Scientist: The target is a nucleic acid-binding protein from Halobacteria: MPTAVVTDTGPIIHLAEADALSLLSVFDEIHIPDAVLGELEAGTVPTGVDDLDAEIREVTSTEDPYPDLDPGETAALRLAERTETILLTDDLDARTVAADRGVEVHGSIGVVLYAYSNDRLDSDDAKTLLQALHRDTTLYLAKPLLNHAIRLVEQDESGW

The starting nanobody, numbered sequentially, is: EVQLVESGGGLVQAGGSLRLSCAASGFTISSAVLDWYRQAPGKQRVVVANIDDEGDTEYSNSVKGRFTISRDNAKNTVYLQMNSLKPEDTAVYYCAAIKLEPGFGGYDYWGQGTQVTVSS

Colleague: All structures and binding outcomes here are computed, not measured.

Scientist: The first trial makes binder edits Val33Glu, Asp56Ile and Gly105Leu, in CDR1, CDR2 and CDR3 respectively. Val33 rests against target Leu145 and His148, Asp56 grazes target Pro144 and Asn147, and Gly105 grazes target Leu113. What happens?

Colleague: Predicted affinity decreases, and no reliable pose emerges. A charge beside target Leu145 may be costly, but the edits cannot be separated. The start remains the working design.

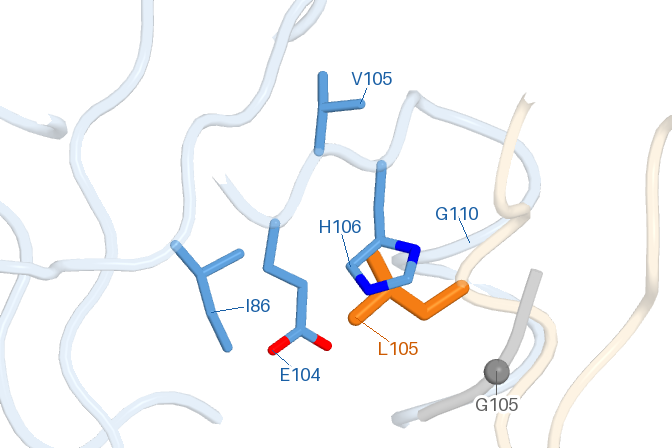
Gly105Leu overlaid on the earlier pose near target Val105 and His106, with the old residue gray, the new orange and the target blue. Only one of the repeated predictions is pictured each time, with dashes for its possible hydrogen bonds; some don't hold up in repeat predictions, and the text doesn't count them.

Scientist: What about Phe104Ile in CDR3? The ring contacts target Phe27, Ile86, Leu88, His106, Gly110 and Tyr114.

Colleague: Predicted binding is about unchanged, so phenylalanine stays. Isoleucine retains much of that packing and adds a backbone hydrogen bond to target His106, suggesting the ring is dispensable.

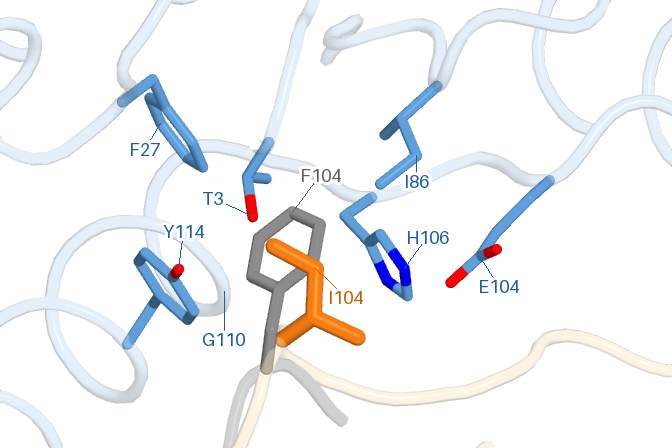
Phe104Ile with target Phe27, Ile86, His106 and Tyr114.

Scientist: And Gly106Gln? This CDR3 glycine's backbone hydrogen-bonds to target His106.

Colleague: The variant is predicted to bind far more tightly and becomes the working design. Glutamine lies against target Arg95 and bonds to it through its backbone. Binder Asn50, Tyr107 and Trp110 also gain interactions with target Tyr140, His106 and Thr96 respectively. Filling space that glycine leaves empty may seat the whole interface better.

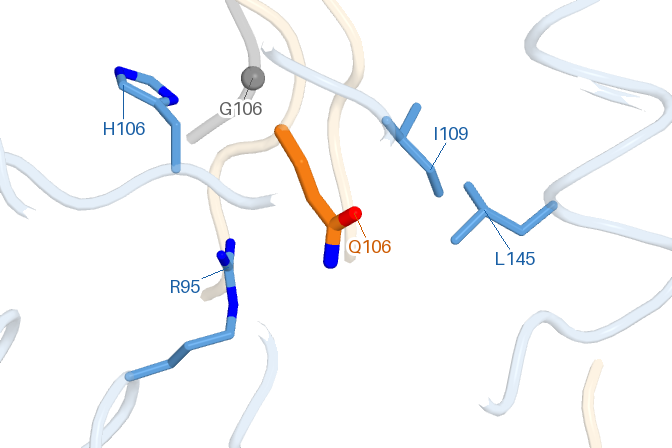
Gly106Gln with target Arg95 and His106.

Scientist: Next door, binder Gly105 skims target His106, Gly110 and Leu113. How does Gly105Arg fare?

Colleague: It is computed to be unfavorable. Arginine forms a salt bridge with target Glu104 and leans on His106, but binder Gln106 loses target Arg95, and binder Gly103 loses its bond to target Ser117. Those losses probably outweigh the new charge pair.

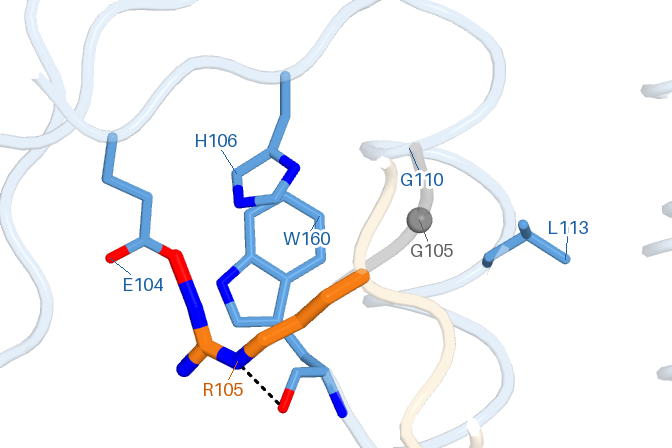
Gly105Arg with target Glu104 and His106.

Scientist: In CDR1, Val33 now touches target Pro144, Leu145 and His148. What does Val33Thr do?

Colleague: Predicted affinity holds roughly level, and valine stays. Threonine keeps target Leu145 and hydrogen-bonds to His148, while bonds to target Tyr140 and Arg95 disappear elsewhere. Gains and losses may cancel.

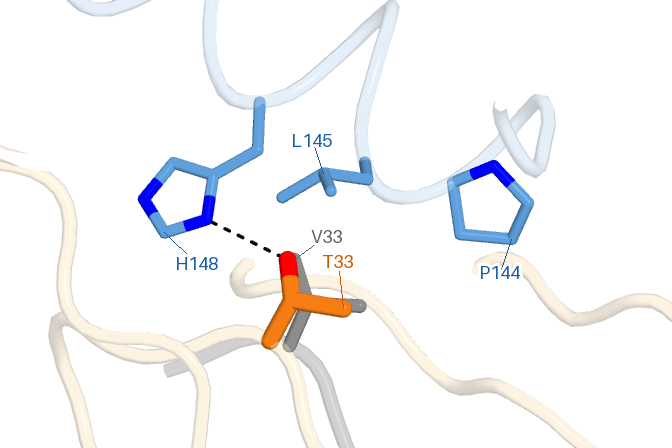
Val33Thr with target Pro144, Leu145 and His148.

Scientist: Nearby, binder Ser31 bonds through its backbone to target His148. What about Ser31Asn?

Colleague: By the model, that variant is much less likely to bind. It has no dependable pose, and the old backbone contact does not explain such a large effect.

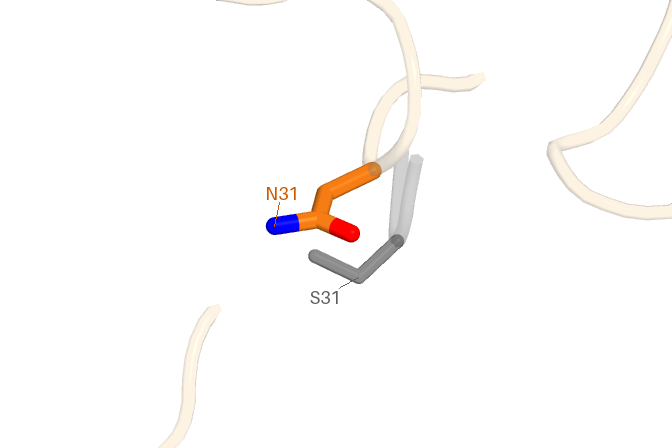
Ser31Asn, with no target residue close enough to draw.

Scientist: This trial combines Phe104Leu, Gln106Tyr and Asp108Gln in CDR3. Phe104 meets target Phe27, Ile86, His106 and Tyr114, while Gln106 and Asp108 hold target Arg95, the latter by a salt bridge.

Colleague: Predicted affinity decreases sharply, and the binder docks differently. Leucine moves to a patch including target Ile109 and Leu113, tyrosine contacts target Arg95 and nearby hydrophobic residues, and glutamine meets target Leu92 and Thr96. Losing the salt bridge may contribute, though no edit is isolated.

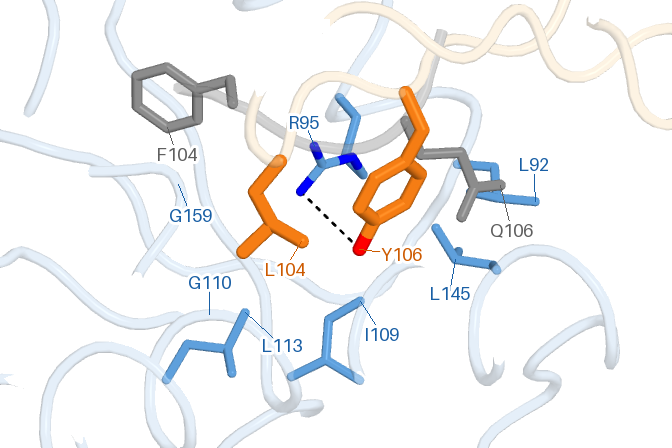
Phe104Leu and Gln106Tyr near target Arg95, Ile109 and Leu113, with the old binder overlaid on the new pose.

Scientist: In CDR2, Asp52 sits against target Pro144 and pairs with Arg151. How does Asp52Phe compare?

Colleague: It is predicted to bind far more weakly, with no trustworthy pose. A bulky ring probably fits poorly in place of a compact polar group.

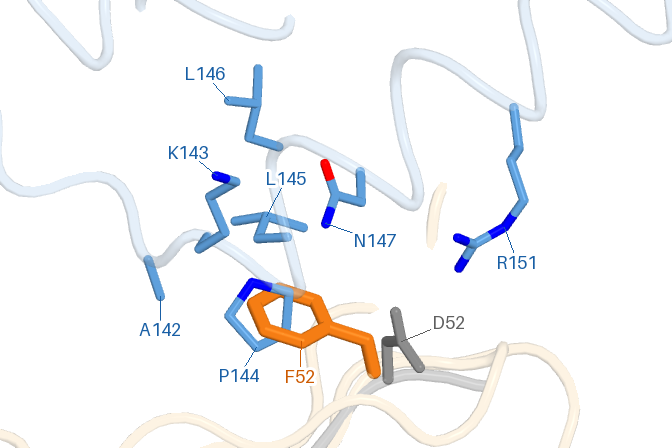
Asp52Phe overlaid on the earlier pose near target Pro144 and Arg151.

Scientist: And Glu58Phe? That CDR2 glutamate hydrogen-bonds to the backbone of target Lys143 and touches Pro144.

Colleague: The edit is computed to be strongly unfavorable, and placement is uncertain. Phenylalanine's side chain cannot make that hydrogen bond, which may be part of the cost.

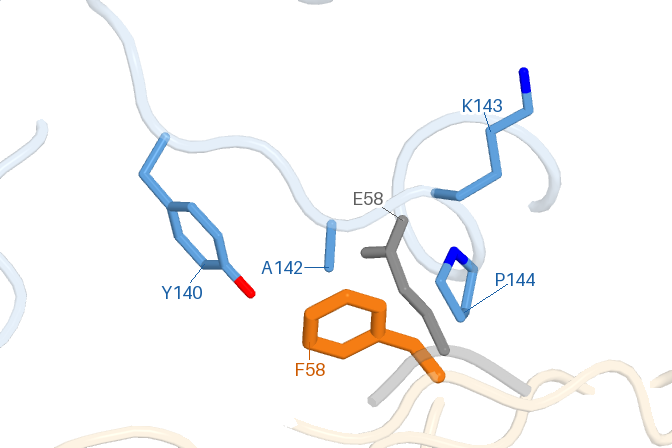
Glu58Phe with target Lys143 and Pro144.

Scientist: Next come Glu54Ile in CDR2 with Pro102Val and Phe104Tyr in CDR3. Glu54 forms a salt bridge with target Arg151, Pro102 brushes target Ser117, and Phe104 occupies the patch around target Phe27.

Colleague: Binding is far less likely by the model, which finds no convincing pose. Removing an acidic partner of target Arg151 is one plausible cause, but the other edits could contribute.

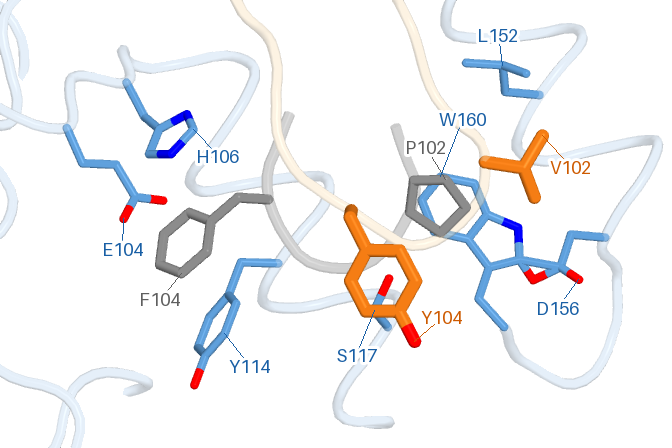
Phe104Tyr and Pro102Val overlaid on the earlier pose near target Tyr114, Ser117 and Leu152.

Scientist: What about Asn50Trp and Asp52Lys in CDR2, plus Leu100Ala in CDR3? Asn50 contacts target Tyr140, Ala142 and Pro144, Asp52 pairs with target Arg151, and Leu100 covers target Leu145, His148 and Ala149.

Colleague: Predicted affinity decreases greatly, leaving the new contacts unknown. Crowding by tryptophan, repulsion between lysine and target Arg151, and lost leucine packing are all possible reasons.

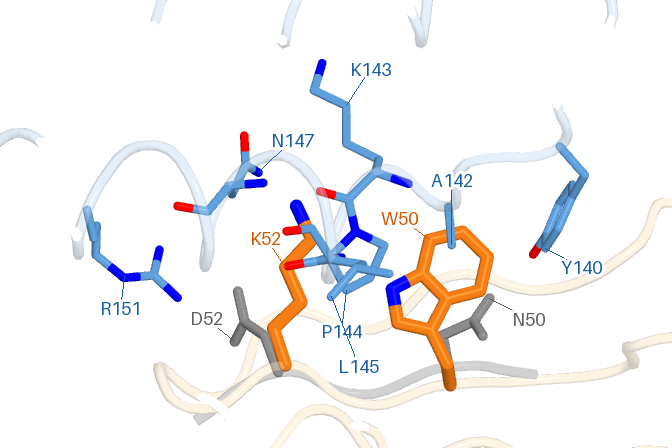
Asp52Lys and Asn50Trp overlaid on the earlier pose near target Tyr140, Pro144 and Arg151.

Scientist: Asp53 in CDR2 hydrogen-bonds to target His148 and forms a salt bridge with Arg151. What does Asp53Glu do?

Colleague: It is predicted to bind more tightly, so it joins the working design. Glutamate keeps both interactions and also nestles against target His148. The extra methylene likely adds contact while preserving the charge.

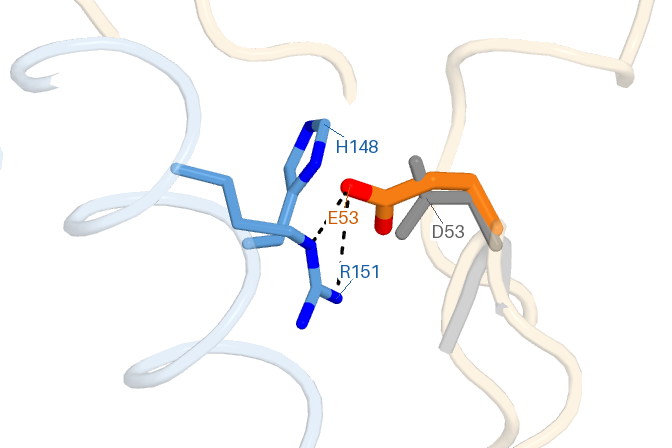
Asp53Glu with target His148 and Arg151.

Scientist: How about Asp52Thr, where the aspartate still meets target Pro144 and Arg151?

Colleague: That is computed to be highly unfavorable, without a reliable pose. Being small and polar is apparently insufficient; threonine's branched shape may misplace its polar group.

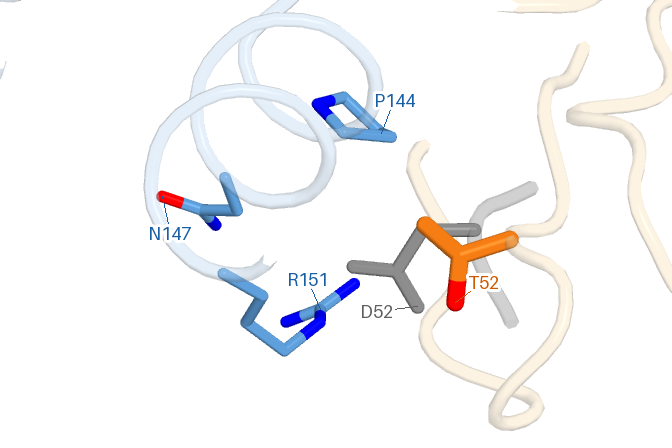
Asp52Thr with target Pro144, Asn147 and Arg151.

Scientist: Now Glu53Asp comes with CDR3 edits Ile98Val and Gln106His. Glu53 holds target His148 and Arg151, Ile98 touches target Leu145, and Gln106 contacts target Arg95 and His106.

Colleague: The combination is predicted to bind much more weakly. Aspartate keeps target Arg151 but loses His148, valine and histidine retain their predecessors' partners, and framework Arg45 loses target Leu92. Shortening binder residue 53 probably contributes, given the earlier single edit, but the contacts hardly explain the size of the drop.

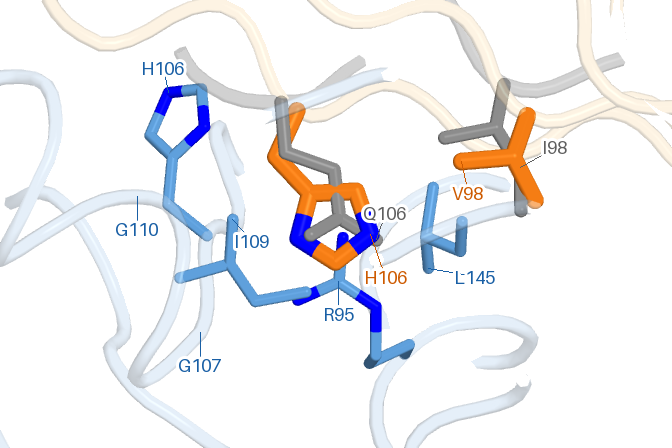
Gln106His and Ile98Val with target Arg95, His106 and Leu145.

Scientist: And Glu53Tyr, replacing that same partner of target His148 and Arg151?

Colleague: Modelled affinity decreases steeply, and the pose is unresolved. Aspartate and glutamate can both pair with the arginine, so losing the charge, perhaps along with adding bulk, is a likely cause.

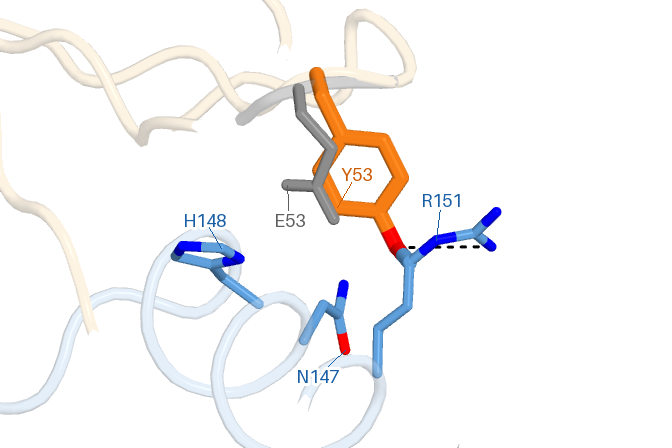
Glu53Tyr with target His148 and Arg151.

Scientist: What of Thr57Gly in CDR2 with Tyr107Phe and Asp108Gly in CDR3? Thr57 grazes target Pro144, Tyr107 rests on target His106, and Asp108 pairs with target Arg95.

Colleague: The model makes binding much less likely and offers no firm placement. The salt bridge cannot survive, and the glycines may loosen the backbone, though the separate effects are unknown.

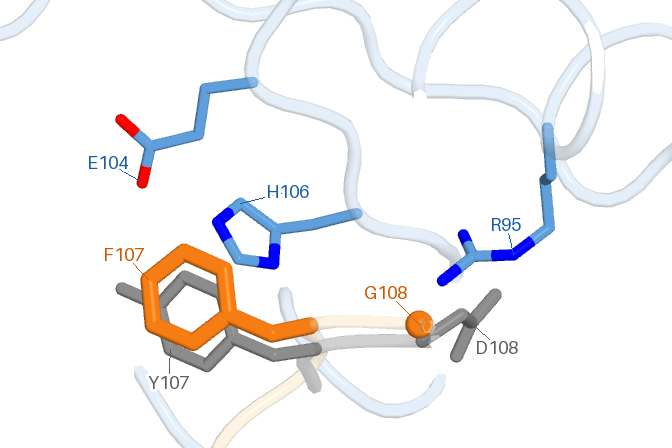
Tyr107Phe and Asp108Gly overlaid on the earlier pose near target Arg95 and His106.

Scientist: Another trial combines Ser31Thr, Asp52Asn and Phe104His. Ser31 bonds to target His148, Asp52 meets target Pro144 and Arg151, and Phe104 contacts target Phe27, Ile86, His106 and Tyr114.

Colleague: Predicted affinity increases, and all three enter the working design. Threonine only brushes target His148, asparagine trades the salt bridge for a hydrogen bond to target Pro144's backbone, and histidine gives up the packing but bonds through its backbone to target His106. Binder Asp56 also engages target Pro144 and Asn147. CDR2 may sit better, but no single edit can take the credit.

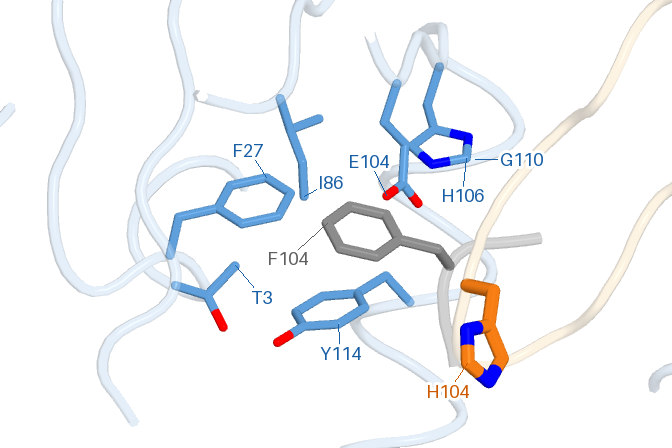
Phe104His with target Phe27, His106 and Tyr114.

Scientist: What about Asn52His, Pro102Asn and Gln106Ser? Asn52 bonds to target Pro144, Pro102 now lies against target Leu152, and Gln106 holds target Arg95 and His106.

Colleague: Together they are computed to be very unfavorable, with no credible pose. Each could disturb an existing contact, so the cause stays open and the working design is unchanged.

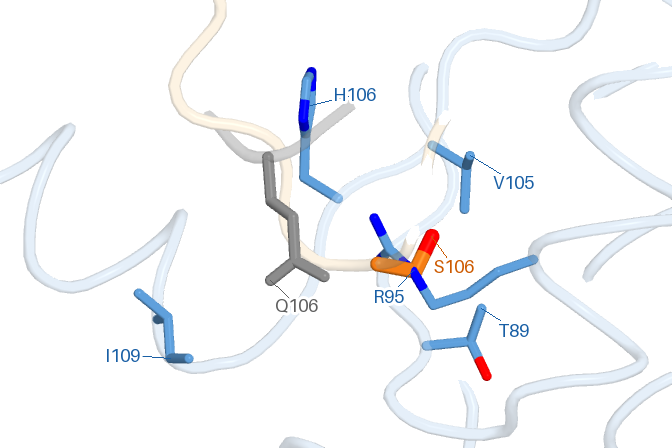
Gln106Ser overlaid on the earlier pose near target Arg95 and His106.

Scientist: Which design ranks best overall?

Colleague: The one carrying Ser31Thr, Asp52Asn, Asp53Glu, Phe104His and Gly106Gln. It has a confidently modelled interface and is predicted to bind far more tightly than the start: EVQLVESGGGLVQAGGSLRLSCAASGFTISTAVLDWYRQAPGKQRVVVANINEEGDTEYSNSVKGRFTISRDNAKNTVYLQMNSLKPEDTAVYYCAAIKLEPGHGQYDYWGQGTQVTVSS

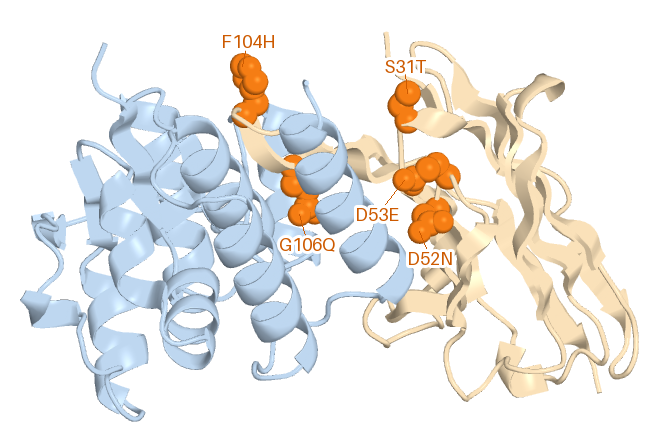
The final complex, with the target pale blue, the binder pale orange and side chains that differ from the start as orange spheres.

Scientist: So what does this target want from a binder?

Colleague: The predictions favor hydrophobic packing bordered by well-placed polar groups. Binder Val33, Ile98 and Leu100 cover target Leu145, while framework Tyr37 and Trp110 meet target Leu92. Acidic binder residues face the target's arginines: Glu53 and Glu54 pair with Arg151, and Asp108 with Arg95. At binder position 53, glutamate's reach is preferred to aspartate's.

They also favor glutamine at binder position 106, against target Arg95, and asparagine or aspartate at 52 with glutamate at 58, around target Pro144. Binder position 104 is more forgiving, accepting isoleucine and, alongside other edits, histidine.

The edits to avoid, by the model, are aromatic rings at binder positions 52, 53 and 58, threonine at 52, asparagine at 31, and arginine at 105, where a new salt bridge comes at the expense of neighboring backbone hydrogen bonds.